Tuning a minibinder against a Portibacter AAA domain

The target, a NadR/Ttd14 AAA domain-containing protein from Portibacter (possibly a single domain of it): MKKIIITGPESSGKTTLASDLASYYNIDFVKEYARAYLKDIEKNYSFEDVVNIGEGQNQHEKEASQKAEDLLICDTDLLTIKIWLEYKYGRIDEWIESQVNNYRDRIYLLCLPEMEWEADELRENPDDREEIFEIYKENLEFYNLEYHILEGSQAYRKKEAISIIEST

The starting design, a 78-residue helical minibinder: MREEDRELLEEALDIIRDEGAEGLRGRYLRRIMERNPDVPVEFLLRRMAFFFARYAEETGSERARALVARARRALAAR

Co-folded model of the target and the binder:
Amino acid sequence: MKKIIITGPESSGKTTLASDLASYYNIDFVKEYARAYLKDIEKNYSFEDVVNIGEGQNQHEKEASQKAEDLLICDTDLLTIKIWLEYKYGRIDEWIESQVNNYRDRIYLLCLPEMEWEADELRENPDDREEIFEIYKENLEFYNLEYHILEGSQAYRKKEAISIIEST
Amino acid sequence: MREEDRELLEEALDIIRDEGAEGLRGRYLRRIMERNPDVPVEFLLRRMAFFFARYAEETGSERARALVARARRALAAR
Repeated sequence: MKKIIITGPESSGKTTLASDLASYYNIDFVKEYARAYLKDIEKNYSFEDVVNIGEGQNQHEKEASQKAEDLLICDTDLLTIKIWLEYKYGRIDEWIESQVNNYRDRIYLLCLPEMEWEADELRENPDDREEIFEIYKENLEFYNLEYHILEGSQAYRKKEAISIIEST
Repeated sequence: MREEDRELLEEALDIIRDEGAEGLRGRYLRRIMERNPDVPVEFLLRRMAFFFARYAEETGSERARALVARARRALAAR
């Protein structure tokens, strides 16, 4: 069974890619647990909420792994949660760190952030997404996790992702 | 904590301050190093050495290169 993890900064097209691949292979994918969890919690989430999100994400991945036959596609995993805790709080969670440090037999598709706004509307901080992308690369390399960078249009990323999945 | 480890962590923080943070990546590492007193120092040193090895390659910083060499020797001795 191949386990494919789609990861990267916010607004980098991760969920669209996961959905496109799931449709192409006629399977379900493991959704980002944070989306469901935070829907019930307004804007004041805590460090402990993010840890709980990680536990939910991990549990859903385990359940999906037991049902998958040839391929499992995941929209994020605990690497995202680890980076989220460290980026927002500067804090390391022992359980999450232990899980990520033991990760094996996973292939990451790292989505390069794309600009969606015209220049005048880019008063947001697009450098943050690019720096966060580099944080992902650094962590993937630090933990010796196999990854492939996806860039370009969504159609091109889908084509490249399929090529990677079928050649491994 | 060994005094050598404290000196390595302090020098790492000094480099980030003195040579300027590289945007969010420098801030990211600094916050991790400052906010996790209960994390094993060996882990913090490995994270630090990995970051500064890349930083030295990107910037040519000899100070960072020297720090990496010191940290790797200290970790290898354990």

The site comprised a helical stretch of the target bearing K82, E86, Y87 and Y89, the G90–R91–I92 loop, nearby E97, and a helical face carrying I135, N139, F142 and an acidic row of E131, E134, E138 and E141. The binder met it with its second and third helices. All structures and outcomes here came from computational prediction, with nothing measured in an assay. Each candidate was built on the best design so far, the incumbent, and compared with it. Substitutions always refer to the binder.

The first candidate was R25Y-free of any earlier changes and carried R25→Y + Y28→R + R35→T + R47→K, which reduced predicted binding sharply. In helix 2, Y28 had hydrogen-bonded to the target's E86 and N139 and packed against Y87 and I135; arginine traded all that for a salt bridge to E138. Binder positions 25 and 47 lost their salt bridges to E138 and E86, while T35 shifted a backbone hydrogen bond from the target's Y89 to G90. No single substitution could be blamed.

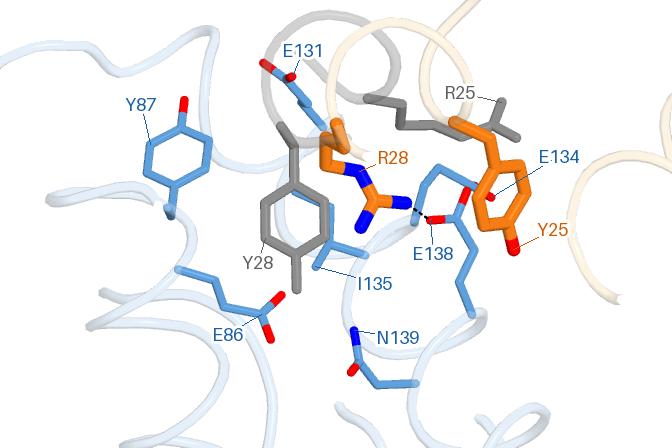
Y28→R and R25→Y near the target's E86, I135, E138 and N139, with old side chains gray, new ones orange and target residues blue. These views use one predicted model apiece and draw its polar contacts as dashes; a bond that most other predictions lack is treated as absent in the text.

In the presence of R46→K, predicted binding appeared greatly enhanced, and this candidate became the incumbent. Both side chains at this helix 3 position lay against the target's F142, and elsewhere the binder's R31 lost a hydrogen bond to the target's K88 backbone. These contacts did not explain the gain.

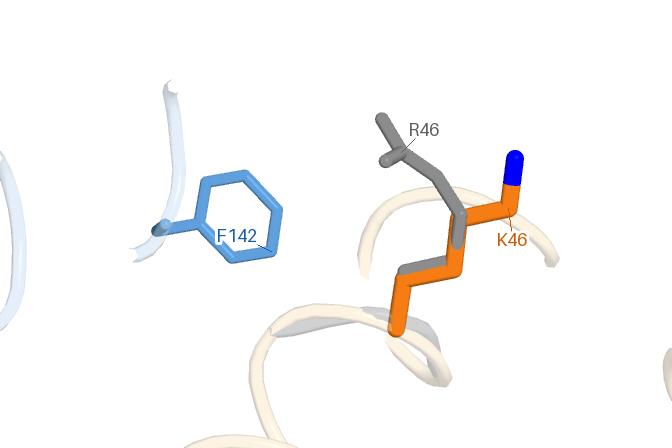
R46→K beside the target's F142.

L24→M + R25→W + F43→Y + R54→N made the binder far inferior to the incumbent in modelled binding. Y43 gained hydrogen bonds to the target's K82 and E86, and M24 shifted toward E134. However, W25 could not keep arginine's salt bridge to E138, and N54 let go of E134 and E141. Removing positive charge opposite the acidic row was a plausible cost, though it was not tested separately.

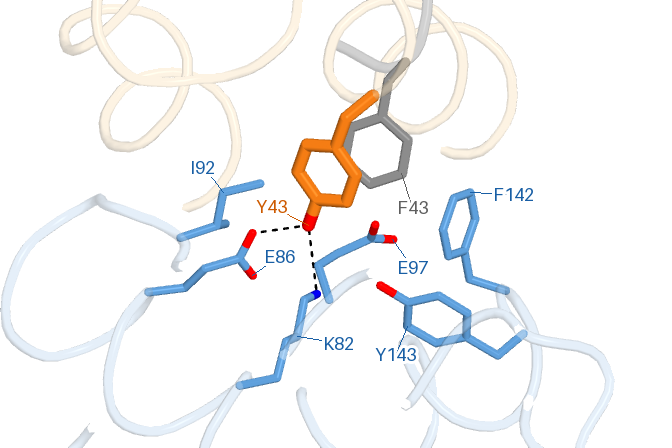
F43→Y among the target's K82, E86, I92, E97 and F142.

The predicted binding call for N36→Y + V39→A + F50→Q + F51→L was a large loss, and the binder could no longer be placed reliably. Its N36 had hydrogen-bonded to the backbone of the target's loop, V39 had touched I92, and F50 had rested on E138, E141 and F142, while F51 only grazed E138. Both ends of the interface changed together, obscuring the cause.

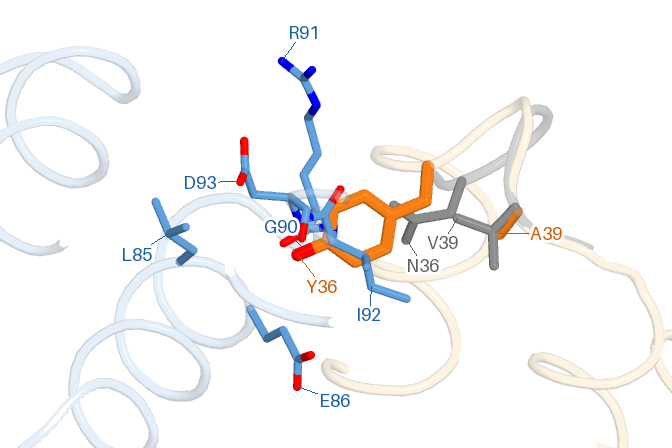
N36→Y and V39→A near the target's G90, R91 and I92, with the variant laid onto the earlier design's pose.

With R25→Q + R30→Q + F50→E + A53→E, predicted binding was greatly diminished, again without a trustworthy bound structure. The binder's R30 and A53 had made no lasting contact, but R25 had paired with the target's E138 and F50 had packed beside it. Every substitution made the binder more negative, which probably suited this acidic surface poorly.

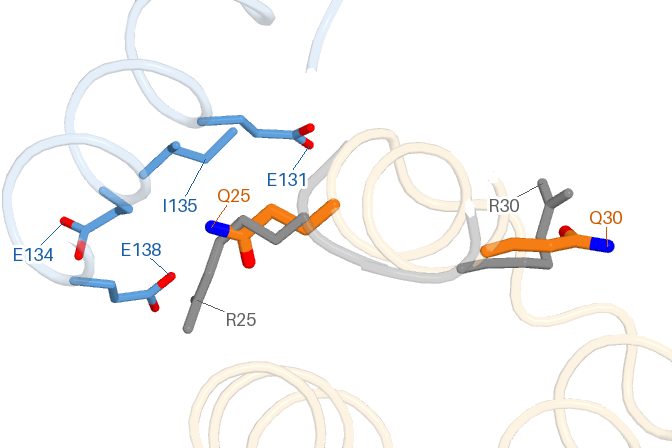
R25→Q and R30→Q, with the target's E131, E134, I135 and E138.

The computed affinity of L24→P + F43→Y came out ahead, and both substitutions were carried forward. Tyrosine kept phenylalanine's packing on the target's I92 and E97, left F142, and added hydrogen bonds to K82 and E86, as its hydroxyl allows. Near the start of helix 2, P24 gave up the target's Y87 and D128 and lay against E131 and E134. The credit belonged to the pair, but the earlier loss with F43→Y now looked attributable to its companions.

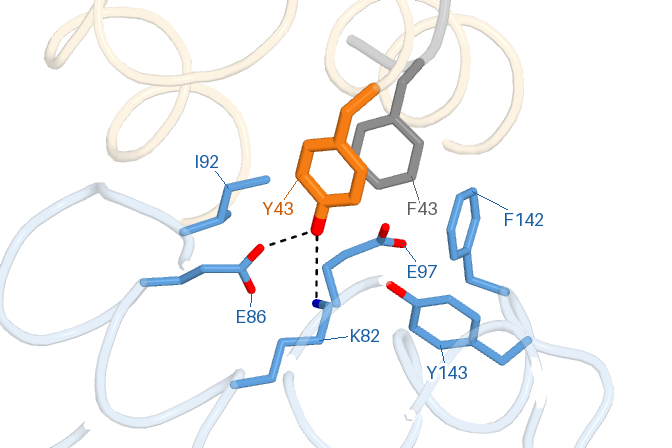
F43→Y with the target's K82, E86, I92, E97 and F142.

What F50→E did alone was reduce predicted binding severely, leaving no dependable pose. In helix 3, the phenylalanine had covered the target's F142 and the flanks of E138 and E141. Glutamate presumably removed that nonpolar cover while putting negative charge between acidic neighbours.

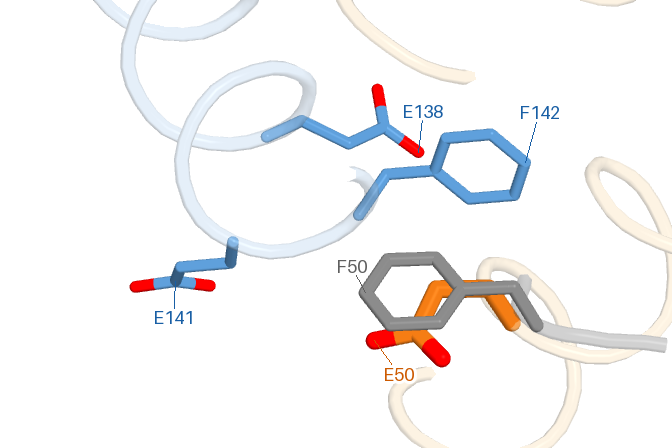
F50→E facing the target's E138, E141 and F142.

In the presence of P37→A, modelled binding appeared unaffected, and the incumbent stayed. Neither residue, at the end of the binder's helix 2, made lasting contact with the target.

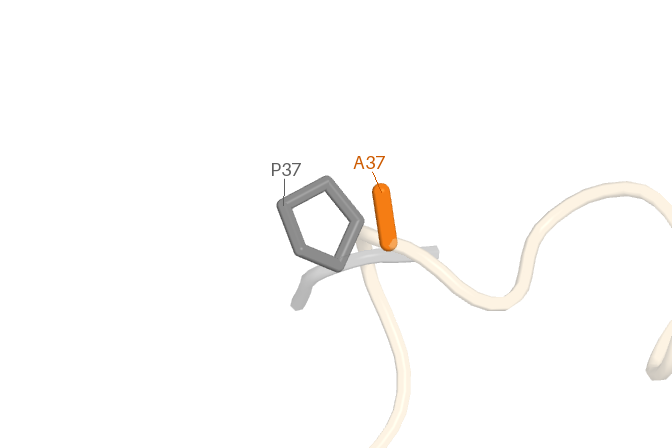
P37→A, with no target residue close enough to draw.

In terms of predicted binding, A21→I + A71→I left the binder on par with the incumbent, and neither was kept. These positions, in a loop and in helix 4, stayed clear of the target, so the added bulk found nothing there to pack against.

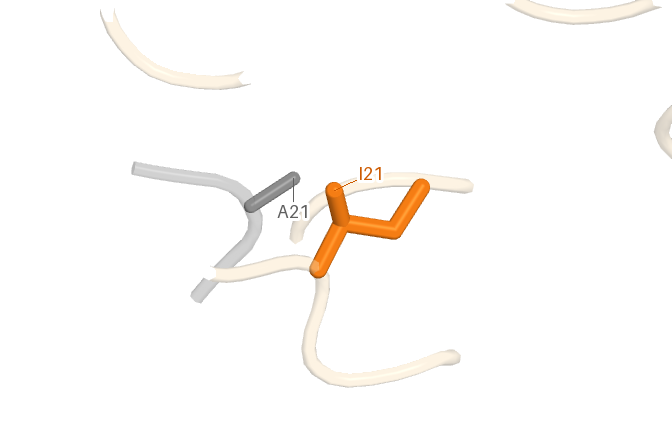
A21→I, with no target residue within drawing range.

The computed binding call for R31→E was a loss. From helix 2, arginine had leaned on the target's Y87 and hydrogen-bonded to its backbone. Glutamate, shorter and unable to donate that bond, made no steady contact, and its charge may also have been unwelcome.

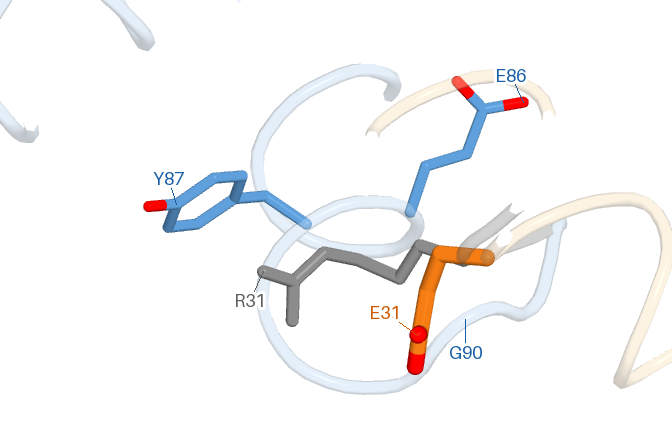
R31→E near the target's E86, Y87 and G90.

With L13→Y + G26→A + L29→M + P37→A, predicted binding was enhanced, and all four entered the incumbent. None held a contact with the target before or after. Elsewhere, the binder's R25 and R54 gained salt bridges to E138, while R25 lost one to E134 and R47 lost one to E138. An indirect effect on the binder's shape was possible, as alanine favors helices more than glycine does, but the contacts did not settle it. P37→A alone had been neutral.

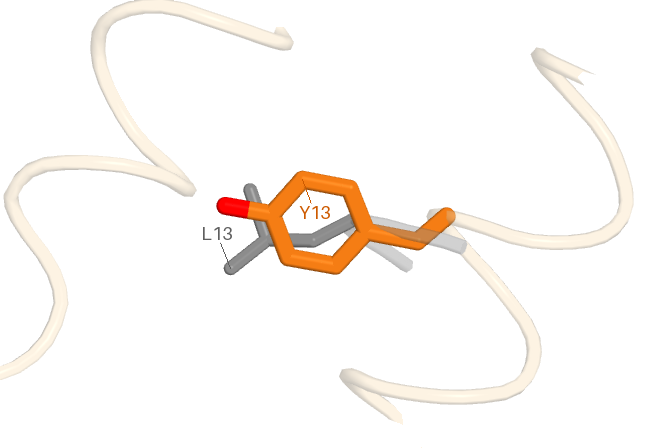
L13→Y, with no target residue near enough to show.

The predicted affinity of R31→K came out even with the incumbent, which kept its arginine. Lysine released the target's Y87 and formed a salt bridge with E131. Set beside the glutamate result, this suggested that a long, positive side chain mattered more here than a particular partner.

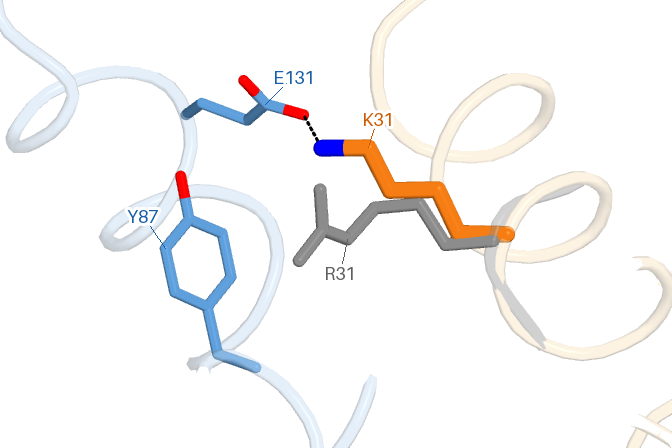
R31→K with the target's Y87 and E131.

What K46→E did, basically, was leave modelled binding as it was, so lysine remained. Glutamate still lay on the target's F142, although the binder's R25 lost its salt bridges to E138 and E141. Since either charge served, the earlier gain at position 46 may have owed more to removing arginine than to adding lysine.

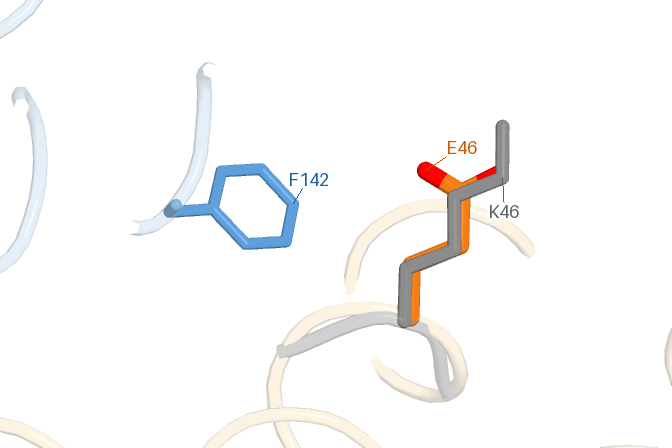
K46→E beside the target's F142.

In the presence of R35→S + F50→N, predicted binding appeared greatly diminished. S35 hydrogen-bonded to the target's backbone at G90 instead of Y89. The smaller, polar N50 still touched F142 but no longer covered E138 and E141. Given the F50→E result, losing the ring was the likelier cause, though serine could have contributed.

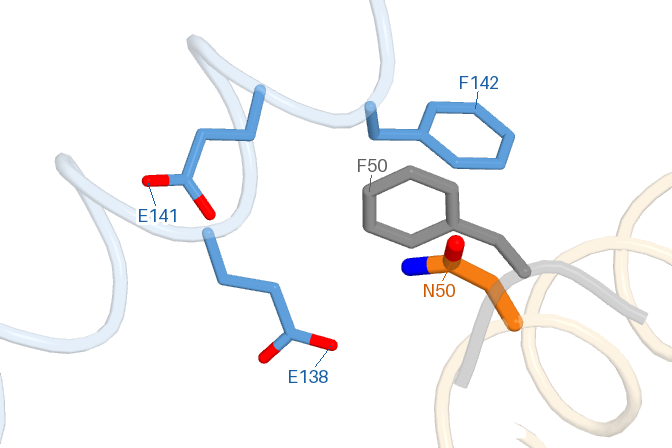
F50→N opposite the target's E138, E141 and F142.

Y28→M made the binder inferior to the incumbent in predicted binding. Tyrosine had hydrogen-bonded to the target's K82, E86 and N139, linking both sides of the site. Methionine kept the packing on E86 and I135 but lost those bonds and the contact with E138, suggesting that hydrophobic bulk alone was insufficient.

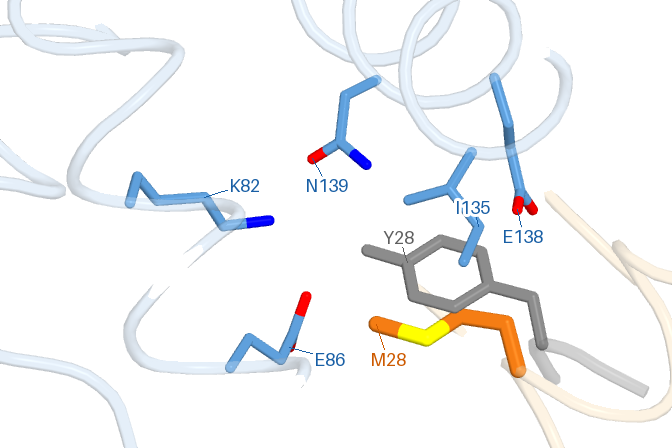
Y28→M among the target's K82, E86, I135, E138 and N139.

The predicted binding call for Y43→H was a large loss. Histidine hydrogen-bonded to the target's E97 but gave up the bonds to K82 and E86 and the packing on I92. Phenylalanine had also reached I92, so the smaller, more polar ring probably cost packing as well as hydrogen bonds.

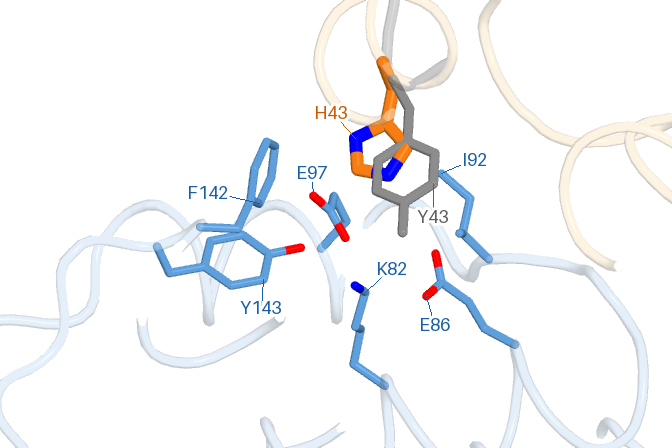
Y43→H with the target's K82, E86, I92 and E97.

The best design overall carried L13→Y + L24→P + G26→A + L29→M + P37→A + F43→Y + R46→K, had a confidently modelled interface, and far surpassed the start in predicted binding. Its sequence: MREEDRELLEEAYDIIRDEGAEGPRARYMRRIMERNADVPVEYLLKRMAFFFARYAEETGSERARALVARARRALAAR

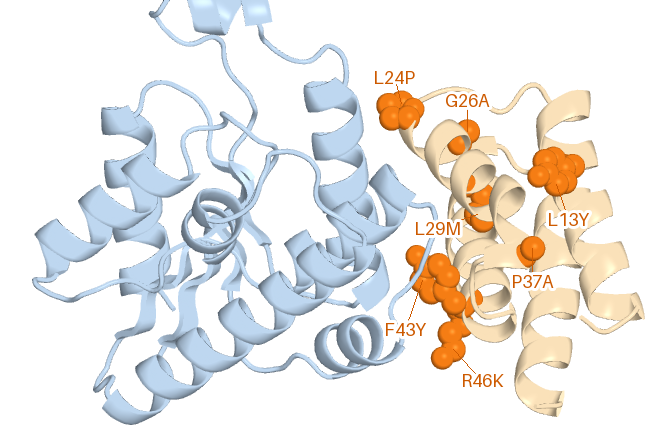
The whole final complex, with the target pale blue, the binder pale orange and side chains that differ from the start as orange spheres.

Against this target, the predictions favored three aromatic anchors on the binder. Tyrosines at 28 and 43 combined hydrogen bonds to the target's K82 and E86 with packing on I135 and I92, respectively, while phenylalanine at 50 covered E138, E141 and F142. Around them, the predictions favored arginine or lysine at 31, and lysine or glutamate rather than arginine at 46. The best design also kept R25 and R54 against the acidic row, R35 at the target's Y89 backbone and R47 at N139 and F142, although these were only ever changed alongside other positions. The predictions argued against negative charge at 31 or 50, and against trading the anchors for smaller polar or non-aromatic side chains.